User: The target is pyridoxamine 5'-phosphate oxidase: MTPPPTLAEVRAEAFRRLAHGVADRRSAFHTPALATLGPDGAPAIRTLVLRGFDPGTRTLALHTDRRSGKWAELAAEPRAALHAYDAAAQVQLRLSGRAALHAGDAVAAAAWAGSGPGSRLSYGIAPAPGTPVPEPPPAPREAEGGGEAHFAVILLRFDRMEWLHLHHAGHRRARFHWRPEGLEETWLVP

The starting minibinder is: NLEEELEEVYKEGEKLIKKAKPKYQKRLKAGLKEAAKYEGEESLGIARIVLQFVKNRPELDAQ

The two are predicted to dock like this:
Amino acid sequence: MTPPPTLAEVRAEAFRRLAHGVADRRSAFHTPALATLGPDGAPAIRTLVLRGFDPGTRTLALHTDRRSGKWAELAAEPRAALHAYDAAAQVQLRLSGRAALHAGDAVAAAAWAGSGPGSRLSYGIAPAPGTPVPEPPPAPREAEGGGEAHFAVILLRFDRMEWLHLHHAGHRRARFHWRPEGLEETWLVP
Amino acid sequence: NLEEELEEVYKEGEKLIKKAKPKYQKRLKAGLKEAAKYEGEESLGIARIVLQFVKNRPELDAQ
């Protein structure tokens, strides 16, 4: 019989899942959903790739195109949420925090230098993401260049995390809130 | 303390950048130094994230 996890163990496991999401493209946490405040205050959401995570400062790194809707949305309202779910483990994380935007600066340049050629291709295409077109465009061509000018990094620092574990014998839910005076953590009714 | 953690990141970063191809070294160093424009945990977070960009990219390594 295994004792139930402590809140500290839940927090550590959640952080390991985020770190694994960066490291392994097969992880369900590699492709989380990012929620932003869209036009007219409506929610906007999309999948993107988790590119970095520092547990000590609770900072996530995401890559984006500065021409995209999410870039403009975060520039207007930096509060954002991130959601990830692993169906095999039946574990969900919800993170809330504020985004800092980096484009045309040394952070973006370093991230671009570390990016692989395949991941760079989409940033070089002429029409911005979201541009209406009459038919599906062809796959990006390697020779175009210039994509670095559109490349950007989102650094999401979260100060709230909710963990949910779905189980037929009983669900468990926990909340973590990092305040200036310290970490508040508690079990919640699932 | 925060200042000590930042110094450790910079020291590790300098070692890794020396192993990177020359064409990347200047921009990777600038990326780490960008953290100095920020304060507190934000500065440390930037520095540590940039360090991750360096660590796991074999194409950045020089012979």

All structures and changes in binding here are predictions, not measurements.

How does A20→V with F53→Y change binding?

Model: It is predicted to boost binding. On binder helix 3, F53 rests against target A61, A110 and A111. Tyrosine keeps the A111 contact, and its added hydroxyl allows a hydrogen bond to target H63. Binder loop position 20 has no lasting contact either way, so tyrosine is the likelier cause. This candidate becomes the parent sequence.

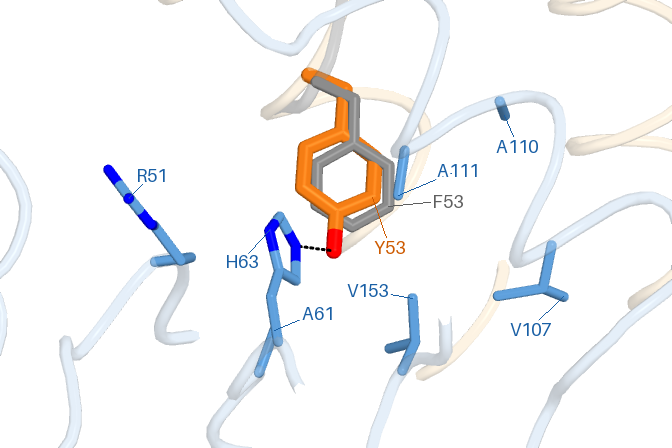
F53→Y near target H63, A110 and A111, with the old side chain gray, the new one orange and target residues blue. Only one of the repeated predictions is pictured each time, with dashes for its possible hydrogen bonds; some don't hold up in repeat predictions, and the text doesn't count them.

User: How do E34→Q and I46→T affect the bound state?

Model: Its predicted stability is about the same. On binder helix 2, glutamine replaces a like-charge pairing with target D105 by a hydrogen bond, while binder T46 settles against target L155. Losses elsewhere, including binder E41's salt bridge to target R58, may offset this. The parent sequence stays.

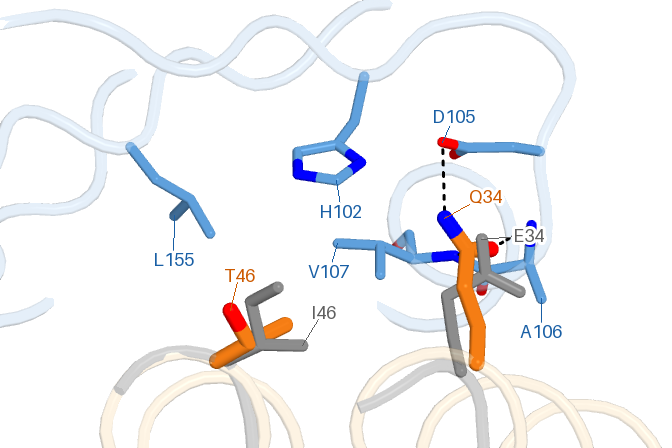
E34→Q and I46→T beside target D105, V107 and L155.

User: Do R48→Q and V50→L weaken or strengthen the association?

Model: They weaken it in the prediction. Binder Q48 still lies against target D54 but, being neutral, loses arginine's salt bridge. Position 50 only grazes the target before and after, making the lost charge pair the more plausible cause. Neither edit is kept.

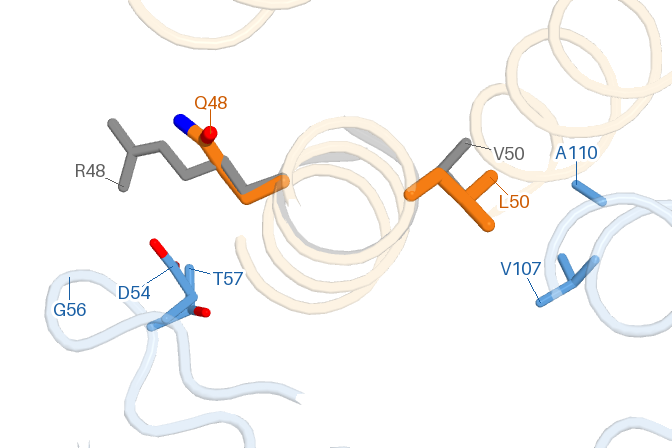
R48→Q and V50→L with target D54, V107 and A110.

User: Can I order L28→G with Y53→M and expect to keep binding?

Model: No, predicted binding drops sharply. Glycine removes the side chain with which binder L28 meets target A110, and may also loosen helix 2. Methionine still reaches target A111 but gives up the hydrogen bond to H63. Either edit could be responsible, and both are dropped.

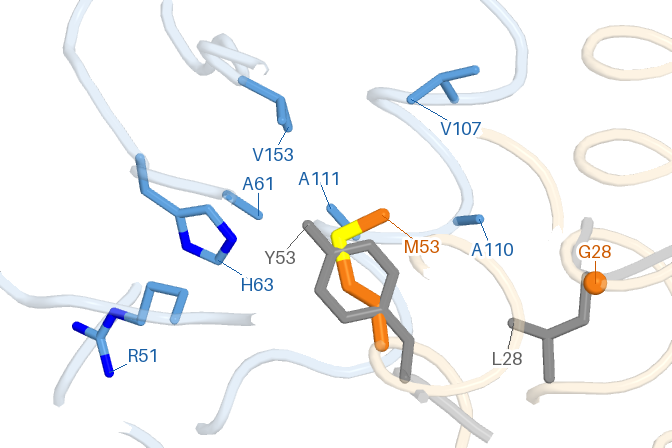
Y53→M and L28→G near target H63, A110 and A111.

User: Is the candidate with K21→D and Y24→D better or worse than the parent sequence?

Model: It is predicted to bind better, though the contacts do not readily say why. Neither aspartate steadily touches the target, and binder Y24's contact with target A113 disappears. The benefit may be indirect, as binder L28 now reaches target A113, binder Y53 meets target A110, and binder N56 meets target G114. Both edits carry forward.

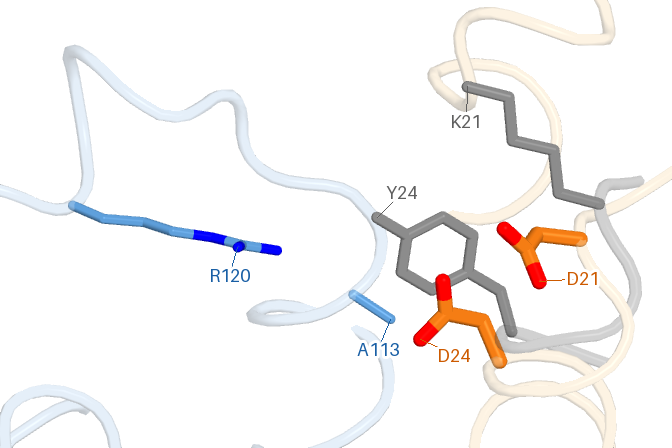
Y24→D and K21→D with target A113 and R120.

User: What is your verdict on K11→A with E34→Q?

Model: Neutral, with predicted binding essentially flat. Position 11, on binder helix 1, has no stable contact as either residue. Binder Q34 again hydrogen bonds to target D105 and the backbone of A106 and V107, which suggests that relieving the repulsion here is worth little. The parent sequence is unchanged.

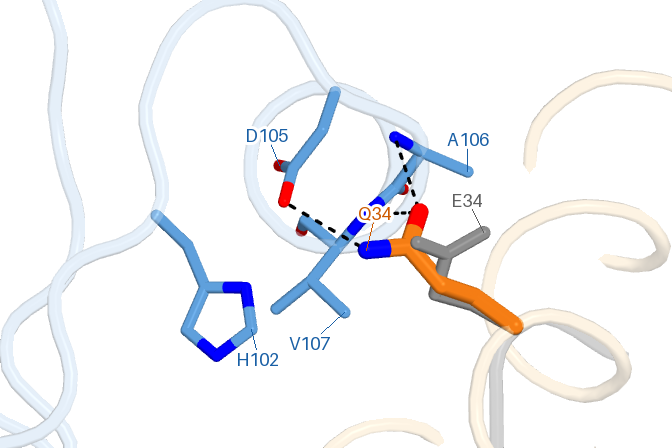
E34→Q beside target D105, A106 and V107.

User: What do Q52→T and Y53→S do to binding?

Model: They are expected to erode it severely. Binder Q52 hydrogen bonds to the backbone of target F53, whereas the shorter threonine only brushes target V22 and G52. Serine loses tyrosine's hold on target H63, A110 and A111, so a hydroxyl probably needs the ring's reach. Neither edit is kept.

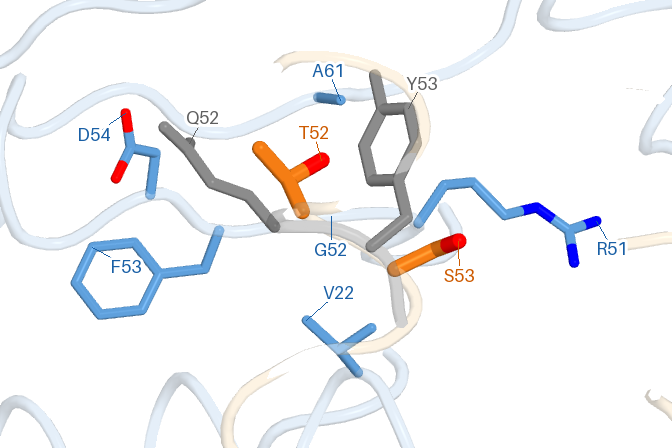
Y53→S and Q52→T near target V22, G52 and F53, with the old binder laid onto the new pose.

User: How would you characterise the impact of R27→A, Y38→F and I46→T?

Model: The modelled bound state is about as stable as before. Binder position 27 trades a salt bridge to target E148 and contact with A113 for contact with A109. Binder F38 and T46 sit more closely against target H102 and L155, respectively, which may compensate. The parent sequence stays.

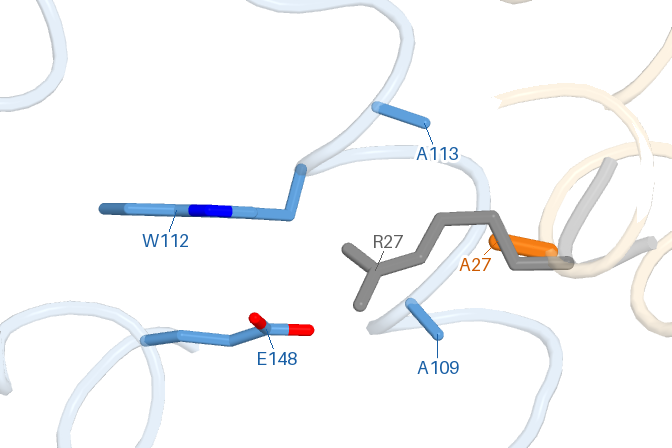
R27→A with target A109, A113 and E148.

User: Do L44→V, V50→I and R57→Q strengthen or weaken the association?

Model: They are predicted to weaken it greatly. Shortening binder L44 loses target T57, while position 50 keeps touching target A110. Binder Q57 escapes arginine's like-charge pairing with target R120 and lies along G114 to G116, but binder E41 loses its salt bridge to target R157. No single edit can be blamed, and none is kept.

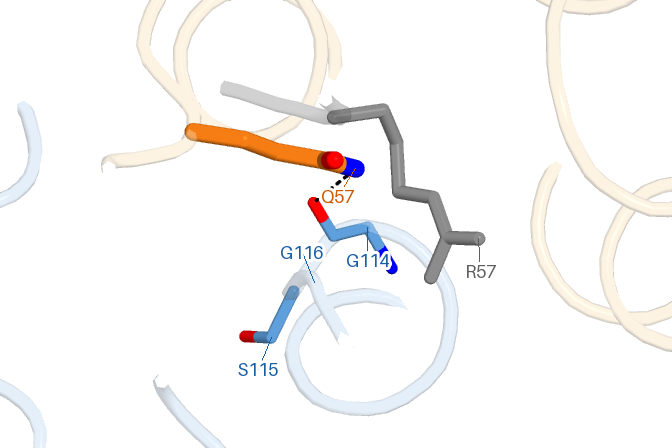
R57→Q beside target G114, S115 and G116, with the old binder laid onto the new pose.

User: Should binding hold if I order R27→M, E42→V and Y53→W?

Model: No, it is expected to fall steeply. Tryptophan reaches target A61, V107 and V153 but loses the hydrogen bond to H63. Its bulk may shift the binder, whose L28 leaves target A110 and A113. Binder M27 also gives up the salt bridge to target E148, while position 42 stays marginal. All three edits are dropped.

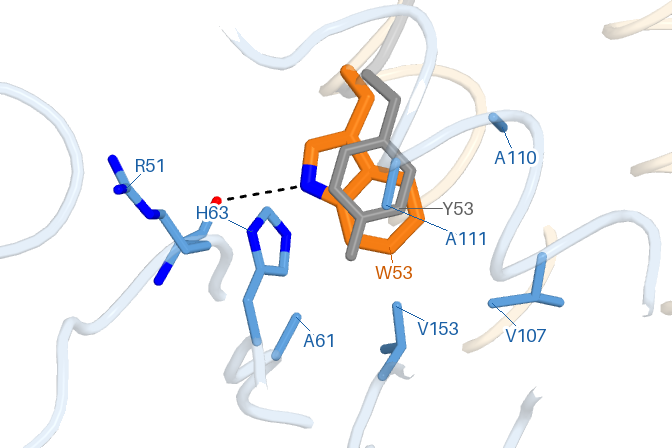
Y53→W among target R51, A61, H63, V107 and V153.

User: How does the candidate with G31→A and I49→L compare with the parent sequence?

Model: Its predicted binding is far worse. Binder A31 presses against target A106 and A110, which glycine only skims. Binder L49 retains target G52, F53 and A61 and adds D54 and T59. These gains do not explain the drop, although a tight fit might not tolerate an extra methyl or different branching. The parent sequence stays.

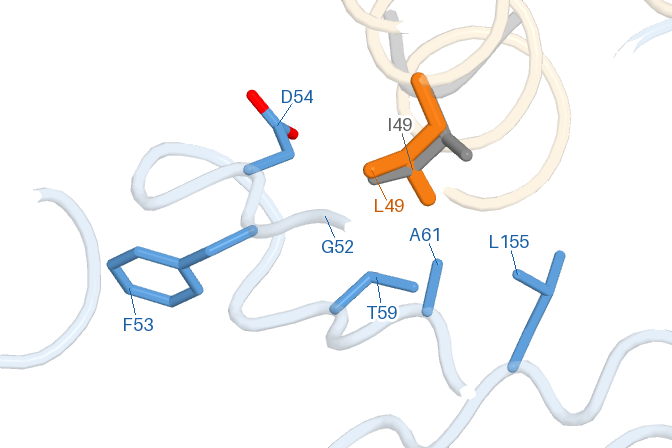
I49→L against target G52, F53, D54, T59 and A61.

User: What verdict would you give R27→A with E34→Q?

Model: Neutral, as computed binding hardly moves. Binder A27 again meets target A109 and forgoes the salt bridge to E148, while binder Q34 hydrogen bonds to target D105. Both edits have appeared in other neutral candidates, so these positions seem tolerant. Neither is adopted here.

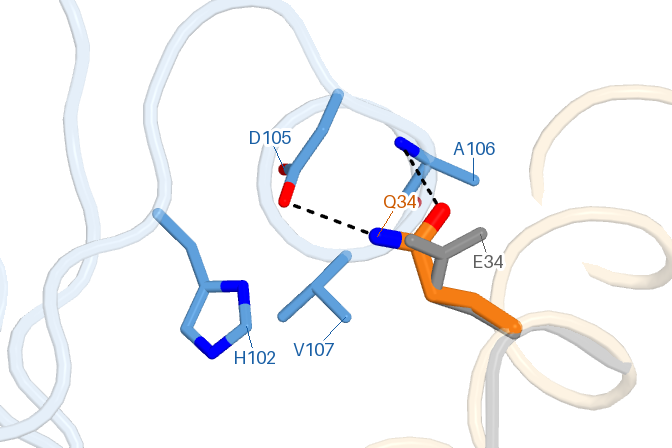
E34→Q near target H102, D105, A106 and V107.

User: How do D24→Y, R27→A and P58→V change binding?

Model: They boost predicted binding. The binder's restored Y24 covers target A113, and its A27 meets target A109. Position 58 has no persistent contact before or after, but replacing proline may regularise helix 3. That would fit binder R57's new hydrogen bond to the backbone of target S115, and binder L60's contacts with target S115 and G116. The contributions cannot be separated, and all three edits enter the parent sequence.

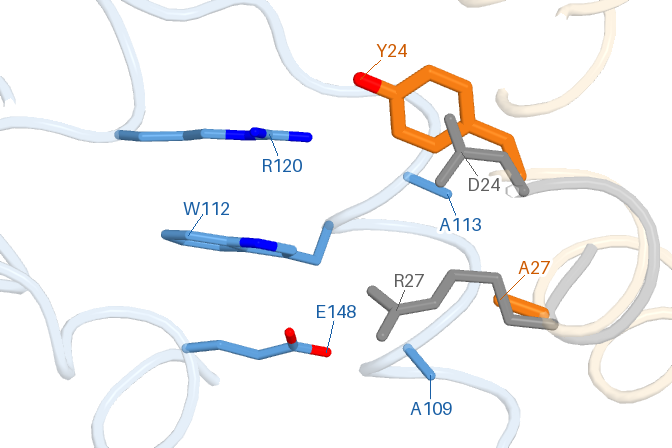
R27→A and D24→Y with target A109, A113, R120 and E148.

User: What is the impact of L28→Y, I46→Q and R48→H on the bound state?

Model: It is strongly destabilised in the prediction. Binder Y28 adds hydrogen bonds to the backbone of target A113 and G114, and binder Q46 bonds to target H102. However, binder H48 lacks the salt bridge to target D54, and the binder's A27 and V50 lose contact with the target helix, perhaps displaced by the larger tyrosine. None is kept.

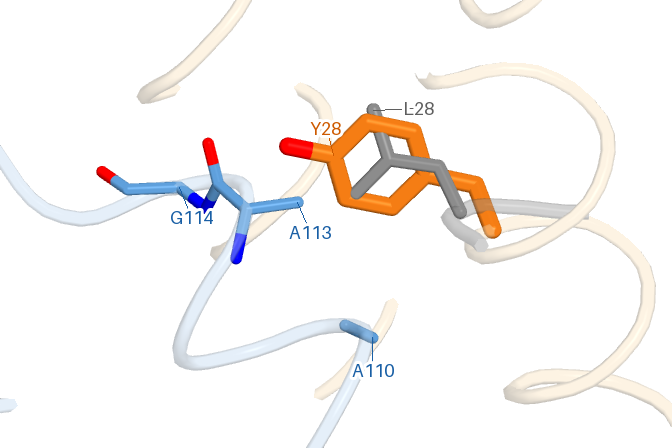
L28→Y beside target A110, A113 and G114.

User: Do Y53→D and L60→P weaken or strengthen the association?

Model: They are predicted to weaken it. Aspartate stays against target A110 and A111 but loses H63. Proline gives up leucine's contacts with target S115 and G116 and may disturb the end of binder helix 3. The parent sequence stays.

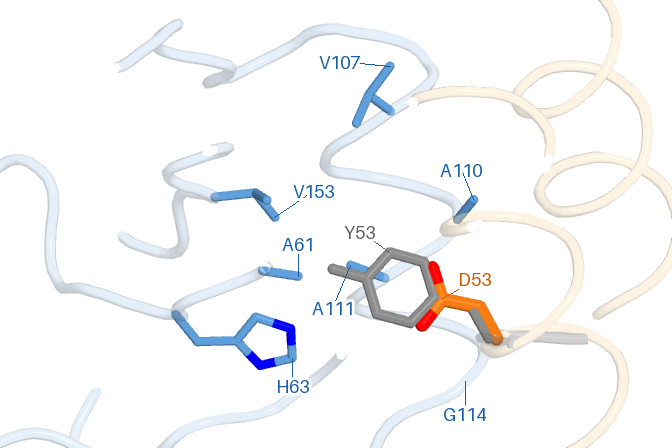
Y53→D near target H63, A110 and A111.

User: Which design is best overall?

Model: The one carrying A20→V, K21→D, R27→A, F53→Y and P58→V. It has a confidently modelled interface and is predicted to bind far better than the start.

Its sequence is: NLEEELEEVYKEGEKLIKKVDPKYQKALKAGLKEAAKYEGEESLGIARIVLQYVKNRVELDAQ

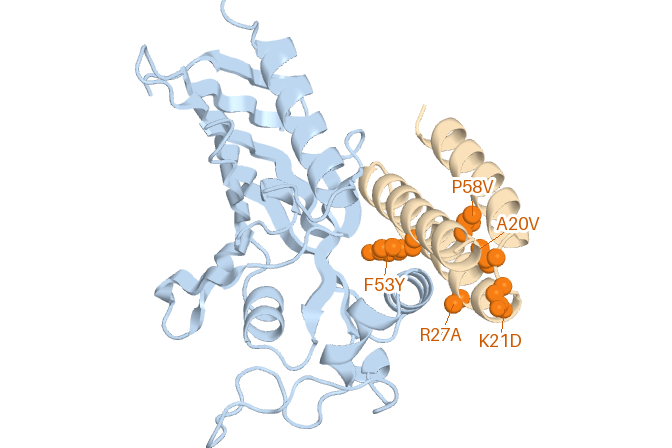
The whole final complex, with the target pale blue, the binder pale orange and side chains that differ from the start as orange spheres.

User: What does this target want from a binder?

Model: The predictions favour an interface built on binder helix 3, though grouped edits make each preference an inference. Binder position 53 suits tyrosine, which both touches target A110 and A111 and hydrogen bonds to H63. Nearby, the favoured designs keep positive R48 opposite target D54, branched I49 against target F53 and A61, and Q52 long enough to reach the target backbone. The binder's L28, L44 and L60 supply nonpolar contacts, and its acidic E41 pairs with target R157. Binder positions 27 and 34 look more forgiving.

The predictions disfavour candidates that replace binder Y53, remove the charge at 48, shrink or enlarge L28, or reshape G31 and I49 together. Proline late in helix 3 also seems best avoided, and extra contacts alone do not ensure better predicted binding.